Designing an antibody against an Acidithiobacillus ACT domain protein

An arginine at the end of a helix is the landmark of this site, its long, positively charged side chain reaching in between the antibody's heavy and light chains. The target is an ACT domain-containing protein from Acidithiobacillus, and the binder is an Fv. All structures and binding effects here are computed, not measured.

Target sequence: MDSLDCDALPEQIITLIVRDEPGTLFLISSVFSNRGISMRSIHLHEEPVLRHGLSCTRLVIRFFGEDGRKKIISRLLSRLDCVIESSVSG

Starting antibody: VH: QVQLEQSGAEVKKPGSSVKVSCKASGPTPISPRQSWVRQAPGQGLEWMGRIAPSYNIANYAQKFQGRVTFTADKSTATSYMELRSLKSEDTAVYYCARDVLTPYEIDPEVWGLGTTVTVSS VL: DIVMTQSPLSLPVIPGEPASISCRSSQSLLNSNGTNRLDWYLQKPGQSPQLLIYLAEERQSGVPDRFSGSGSGTDFTLTISRVEAEDVGVYYCLQYLQPPAKTFGGGTKLEIK

Predicted starting complex, target first:
Amino acid sequence: MDSLDCDALPEQIITLIVRDEPGTLFLISSVFSNRGISMRSIHLHEEPVLRHGLSCTRLVIRFFGEDGRKKIISRLLSRLDCVIESSVSG
Amino acid sequence: QVQLEQSGAEVKKPGSSVKVSCKASGPTPISPRQSWVRQAPGQGLEWMGRIAPSYNIANYAQKFQGRVTFTADKSTATSYMELRSLKSEDTAVYYCARDVLTPYEIDPEVWGLGTTVTVSS
Amino acid sequence: DIVMTQSPLSLPVIPGEPASISCRSSQSLLNSNGTNRLDWYLQKPGQSPQLLIYLAEERQSGVPDRFSGSGSGTDFTLTISRVEAEDVGVYYCLQYLQPPAKTFGGGTKLEIK
């Protein structure tokens, strides 16, 4: 954590099932950057997941922010045509 | 703001094909997605499919699978919809619509003004 | 395929009165994170469609607060609390449960009585 910026903000986790197609990560990251949120990590699981006959990938994204910020990001991600599922823990 | 400029009206005979263009201008969006939607006279909106123009990856509605092709030319920021084996029921206004992301707007959507295609003998 | 049914087909209203438009889907549009993948559009006479409501209940930027969306699962409602003359046009719901696929409802024409 950078000592200059994260004033005790909780770490948030969003888990997504996303389509395996070019540009998916750009769209997802743009939702965060348009809100001025730096992702702390993004992990793609190697195991493919099948949804409605489409090849998909599980993403786990960590970032610092309040619970309200997590809710907003999760709703925005639900509008992207590359996001099949968005799981909320909490 | 992104603007979408569509090609002019077309009159076609049954059995021919039509190619409608949609040129984007303004701020360059990150990884845009674009739908094609048509509207027959006095009828509702009908989604035809979408394209990811940066990658020329398209998905089509089942009704149009095999009759329509979407393409894009990234260098000119122009996408195309070609509909083949035209019938009179293909007479419609054809729209392109883009989802764009900008620093100041969340999930903005921009529509072209539409291209009238008339199929008559 | 997901079938979208709107009612009524035509809705004559008196300016200043409320209006309510219904949309029903053949499958639940509810995502696992509690959002409904349904949008509402307005097409004013002679214009391209414009987005009003996304995720069933969220107003798009610039849309007056007299417009509201409600409902969940298979039944959704667009409400206009006080209809104005500029609200005339055809209202469409749009589902996107299984992206990239989308389906419009048949439309509801709102007109001044």

Numbering runs sequentially along each chain. Antibody residues are marked heavy-chain or light-chain, and unmarked residues are the target's. The landmark, R79, initially pairs with heavy-chain D107 and light-chain D39. Its helix also presents R75 and S78, while acidic E21 and D81 lie in loops near R19. Each candidate is compared with the parent sequence, the best design so far.

The first candidate combines heavy-chain Y55A and N59L with light-chain Y54H. Heavy-chain Y55 rests on P22 and G23, heavy-chain N59 grazes R19, and light-chain Y54 lies against R79. Predicted binding is much weaker. No reliable pose emerges, but shrinking both tyrosines plausibly costs packing surface.

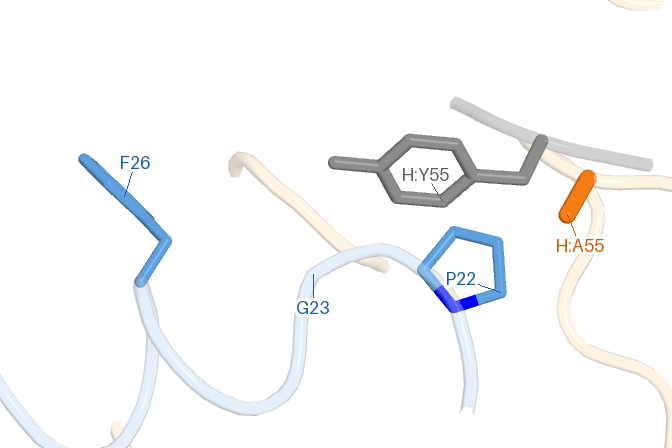
Heavy-chain Y55A near P22, G23 and F26, with the old side chain gray, the new one orange and target residues blue. Throughout, dashed lines are the polar contacts of just the one model drawn; only those that persist from model to model count as bonds in the text.

Next come heavy-chain Y55N and light-chain L55P and E58D. The tyrosine covers P22 and G23, the leucine lies on R75 and R79, and the glutamate forms a salt bridge with R75. The result is a predicted loss. The placement is uncertain, though asparagine lacks tyrosine's flat face, proline constrains the backbone, and aspartate has less reach.

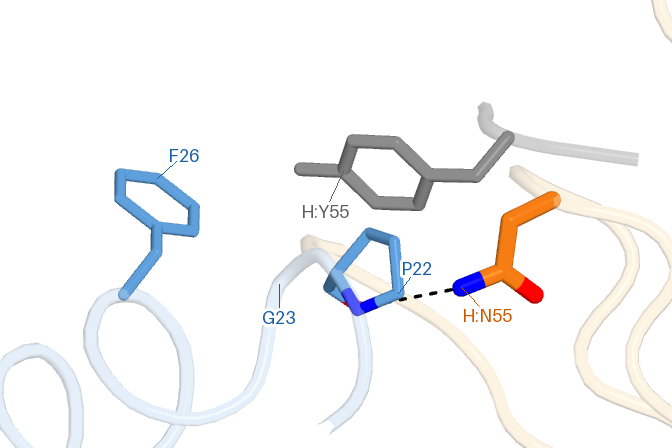
Heavy-chain Y55N beside P22, G23 and F26.

Heavy-chain R50Y and light-chain R37W replace two arginines. The former bridges to E21 and D81, close to the like-charged R19; the latter hydrogen-bonds to the backbone of S78, V83 and I84. This pair is predicted to diminish binding sharply. There is no dependable pose, but aromatic rings are unlikely to satisfy carboxylates and backbone carbonyls as arginine does.

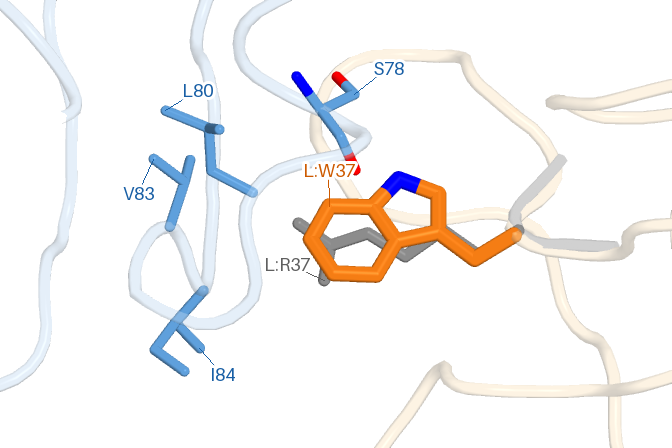
Light-chain R37W overlaid on the parent's pose, with S78, L80, V83 and I84.

Another candidate carries light-chain T35N, Q60A and P100A. The threonine touches R75 and hydrogen-bonds to S78, the glutamine has no lasting contact, and the proline meets R19. It is expected to be a far weaker binder. With its position unresolved, contacts cannot explain why such modest mutations cost so much.

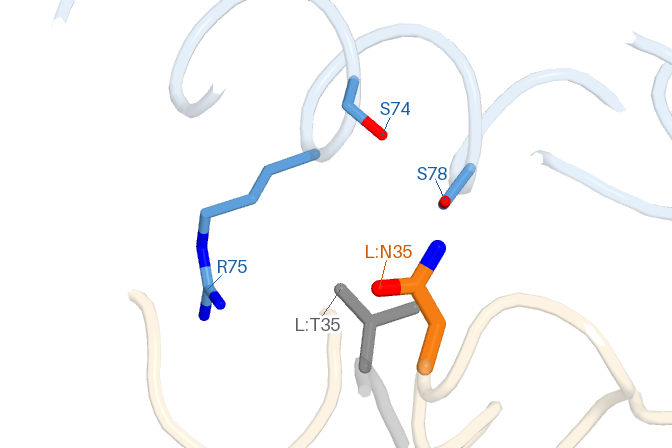
Light-chain T35N overlaid on the parent's pose, with S74, R75 and S78.

Heavy-chain R50N comes with light-chain L55P and P99I. These residues respectively pair with E21 and D81, cover R75 and R79, and lean on D81. A large predicted loss follows. The complex cannot be modelled reliably; lost charge pairing may contribute, as may moving prolines into one loop and out of another.

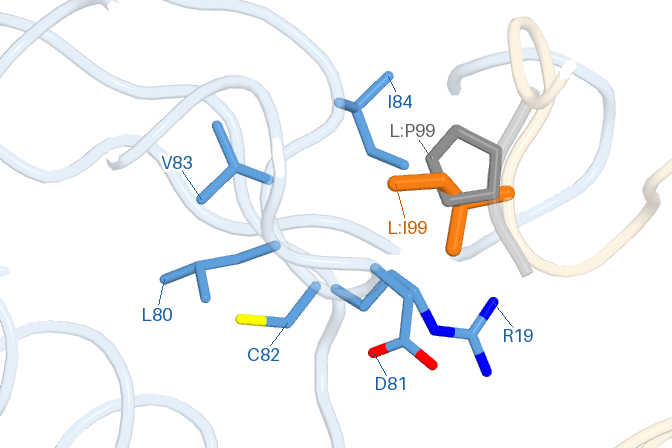
Light-chain P99I overlaid on the parent's pose, with R19 and L80 through I84.

Light-chain N31L and E58F replace an asparagine that brushes S78 and I84 through S86, and the glutamate paired with R75. Predicted binding is stronger, and this becomes the parent sequence. The leucine only skims S78, while the phenylalanine lies against R75. That arginine loses its salt bridges to light-chain positions 57 and 58, suggesting that nonpolar cover can suit it, although the two mutations are not separated.

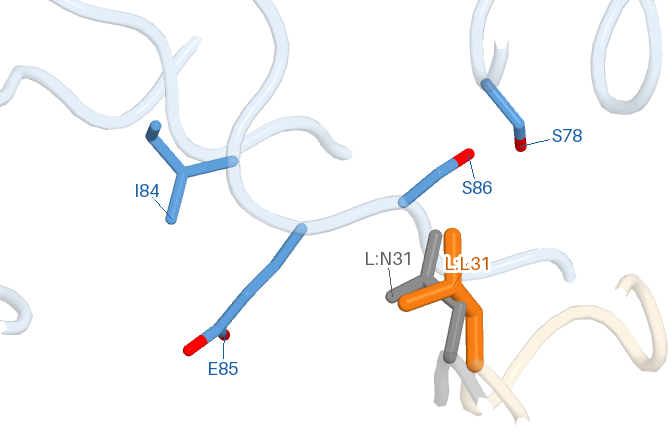
Light-chain N31L beside S78, I84, E85 and S86.

Light-chain S32E and P99S alter a serine bonded to the S86 backbone and the proline on D81. The candidate is inferior by the score. The new serine hydrogen-bonds to R19, but the glutamate gives up the backbone bond and approaches E85, where repulsion may add to the cost.

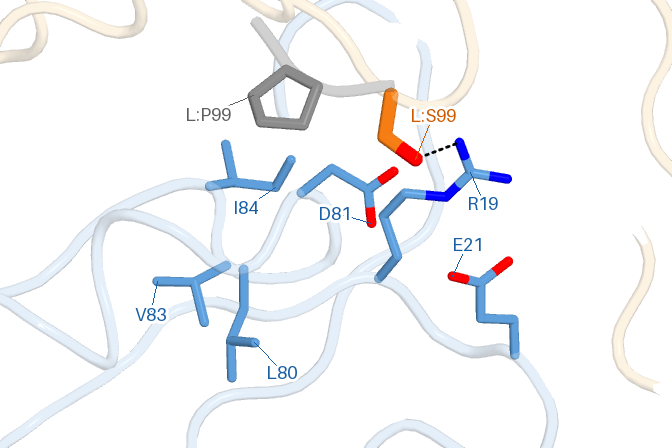
Light-chain P99S with R19, E21, L80, D81, V83 and I84.

Light-chain S32E returns alongside N33K and F58V. The serine holds the S86 backbone, the asparagine bonds to S74 and S78 and touches S86, and the phenylalanine covers R75. Predicted binding is far weaker. Valine still reaches R75, but glutamate hardly meets S86 and lysine finds no stable partner. Short polar side chains probably fit this serine-rich patch better.

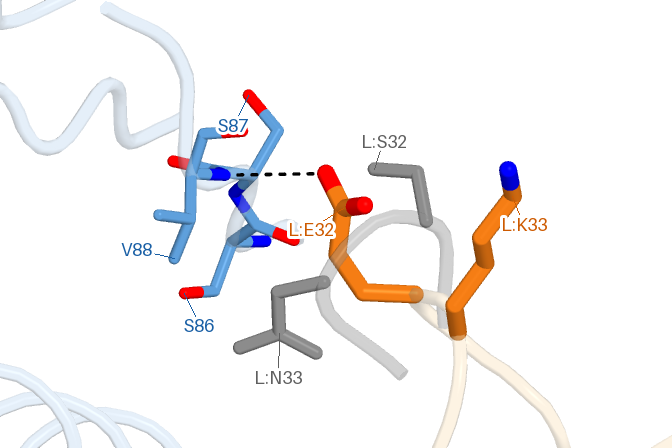
Light-chain N33K and S32E near S86, S87 and V88, with the parent overlaid on the new pose.

Heavy-chain D99Q and E109D, at positions without lasting contacts, accompany light-chain P99Y, where the proline touches D81. They are predicted to boost binding, and all three are carried forward. The tyrosine spreads across R19, E21, L54, D81 and I84 and hydrogen-bonds to E21. The glutamine grazes R79 and L80, the aspartate makes no steady contact, and heavy-chain T102 and D107 now engage R35. The ring's broad footprint is an attractive explanation, though the heavy-chain mutations may share the credit.

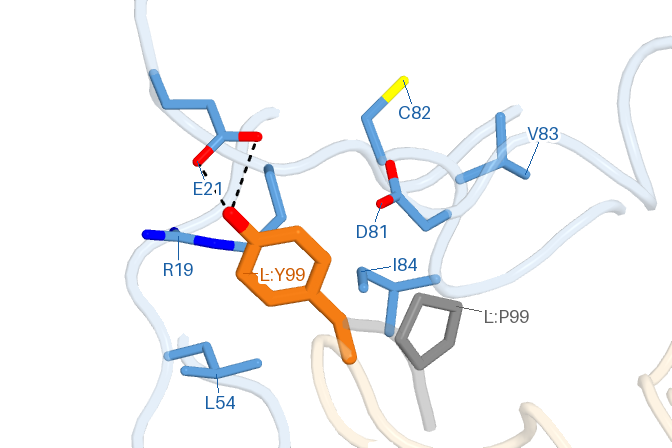
Light-chain P99Y among R19, E21, L54 and D81 through I84.

Light-chain D39G, Y54H and L55F all change neighbors of R79: its aspartate partner, the tyrosine against it, and a leucine that also touches R75 and S78. The predicted loss is large. No trustworthy pose results, but removing a countercharge while reshaping the surrounding walls probably leaves R79 poorly accommodated.

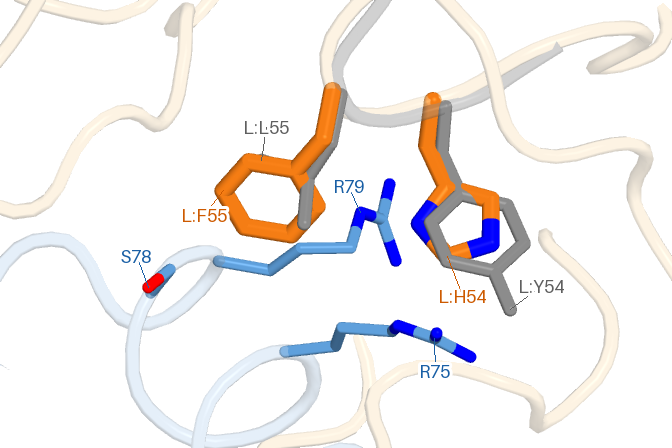
Light-chain L55F and Y54H overlaid on the parent's pose, with R75, S78 and R79.

Heavy-chain R50S and Y104D are joined by light-chain R37Y. Heavy-chain R50 pairs with E21 and D81, the tyrosine's backbone bonds to R35, and light-chain R37 holds the backbone of S78, L80 and V83. The candidate is far inferior by the score. It has no settled pose, like the earlier candidates lacking heavy-chain R50, which hints that the arginines help anchor the complex.

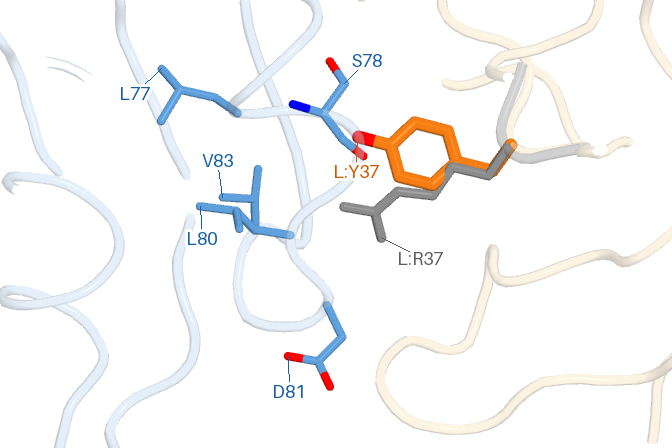
Light-chain R37Y overlaid on the parent's pose, with L77, S78, L80, D81 and V83.

Heavy-chain D107Q and light-chain Y99K replace the aspartate paired with R35 and the tyrosine spanning R19, E21, L54, D81 and I84. These are predicted to diminish binding greatly. The glutamine finds no lasting partner, and the lysine turns to the backbone of S78, R79 and L80. Those new hydrogen bonds apparently cannot repay the lost salt bridge and ring packing.

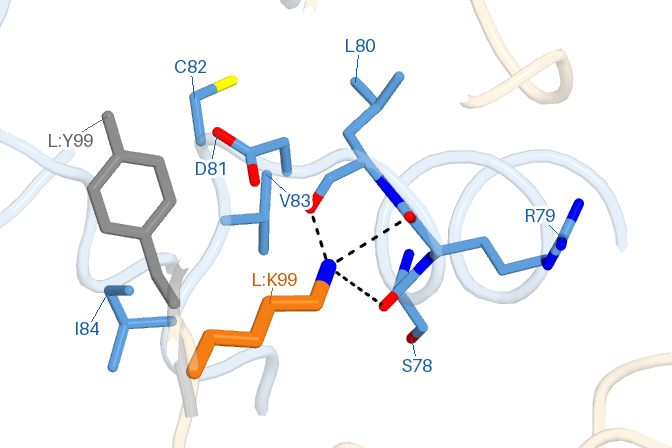
Light-chain Y99K beside S78 through I84.

Heavy-chain T102S comes with light-chain F58Y and Y99H. The threonine's backbone bonds to R35, the phenylalanine covers R75, and the tyrosine reaches from D81 to R19 and E21. A weaker binder is expected. R75 stays covered, but histidine retreats to L80 and D81, serine just brushes N34, and the heavy-chain bonds to R35 disappear. Either the smaller ring or the loosened heavy-chain loop could be responsible.

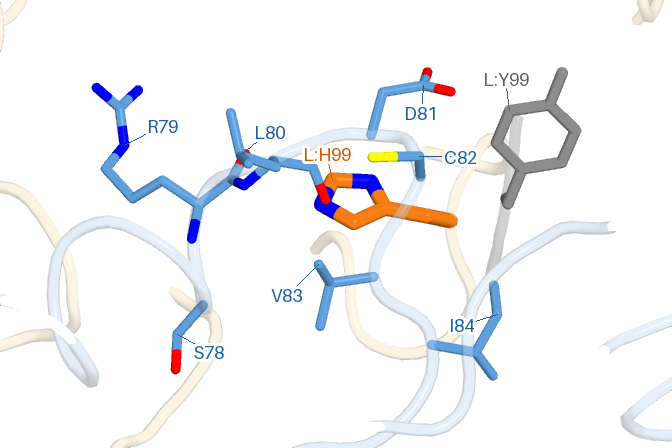
Light-chain Y99H beside S78 through I84.

Light-chain N33T, D39E and Y96E change the asparagine bonded to S78 and S86, the aspartate paired with R79, and a tyrosine lying against R79. Predicted binding is much weaker. Threonine keeps the backbone bond to S86 but loses the side-chain bonds. Light-chain E39 preserves the salt bridge, while light-chain E96 scarcely reaches R79, so extra negative charge seems a poor substitute for close fit.

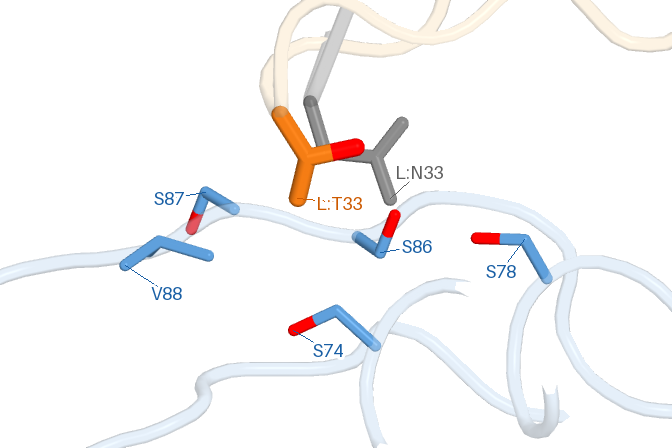
Light-chain N33T with S74, S78, S86, S87 and V88.

Heavy-chain P32F and R33P are combined with light-chain T35D. The proline touches L27, the arginine bridges to E21 and D81, and the threonine bonds to S78. This brings a predicted gain and a new parent sequence. Phenylalanine spans L27 and L80, the new proline grazes L27 and D81, and aspartate keeps the S78 bond while adding packing. Heavy-chain L101 also settles on S30 and N34. Added packing may outweigh the lost salt bridges, especially as heavy-chain R50 still serves both acids.

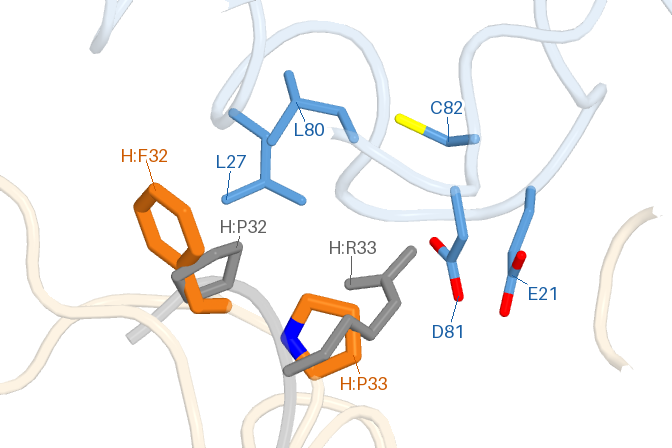
Heavy-chain R33P and P32F with E21, L27, L80, D81 and C82.

Heavy-chain S31L and Y104G arrive with light-chain L97Y. The serine touches F26, the tyrosine's backbone bonds to R35, and the leucine has no regular contact. The outcome is a predicted loss. The new leucine leaves F26 and only skims L27, and the new tyrosine finds no partner. Glycine keeps the R35 bond, but heavy-chain T102 loses its own, perhaps because the loop is more flexible.

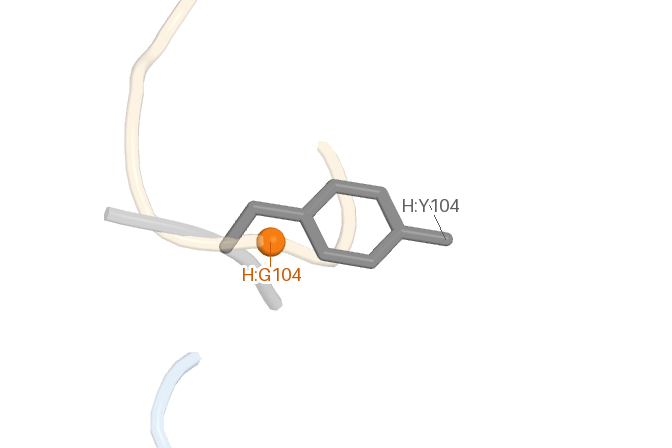
Heavy-chain Y104G, with no target residue close enough to draw.

The best design therefore carries heavy-chain P32F, R33P, D99Q and E109D and light-chain N31L, T35D, E58F and P99Y. Its modelled interface is confident, and its predicted binding is far stronger than the starting antibody's.

Final antibody: VH: QVQLEQSGAEVKKPGSSVKVSCKASGPTPISFPQSWVRQAPGQGLEWMGRIAPSYNIANYAQKFQGRVTFTADKSTATSYMELRSLKSEDTAVYYCARQVLTPYEIDPDVWGLGTTVTVSS VL: DIVMTQSPLSLPVIPGEPASISCRSSQSLLLSNGDNRLDWYLQKPGQSPQLLIYLAEFRQSGVPDRFSGSGSGTDFTLTISRVEAEDVGVYYCLQYLQYPAKTFGGGTKLEIK

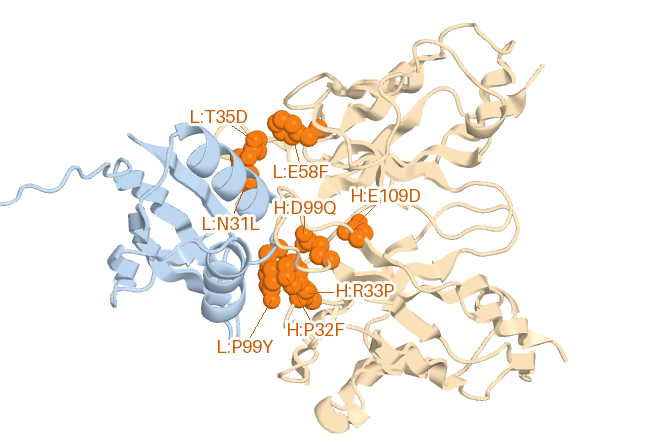
The final complex, with the target pale blue, the antibody pale orange and mutated side chains as orange spheres.

The predictions favor enclosing R79 with both charge and packing: aspartates at light-chain 39 and heavy-chain 109, which pairs with it in the final model, and light-chain Y54, L55 and Y96 as walls. They favor arginine at heavy-chain 50 for E21 and D81, arginine at light-chain 37 for the exposed backbone around L80, and aspartate at heavy-chain 107 for R35. Short polar residues at light-chain 32, 33 and 35 suit the serine patch. Aromatic rings suit heavy-chain 32 over L27 and L80, heavy-chain 55 over P22 and G23, and light-chain 58 over R75, with tyrosine at light-chain 99 reaching R19 and E21.

The predictions disfavor replacing those two arginines, shrinking the contacting tyrosines, putting proline at light-chain 55, or crowding long charged side chains against the serine patch. Since every candidate changes several residues, these preferences are best read as patterns across combinations.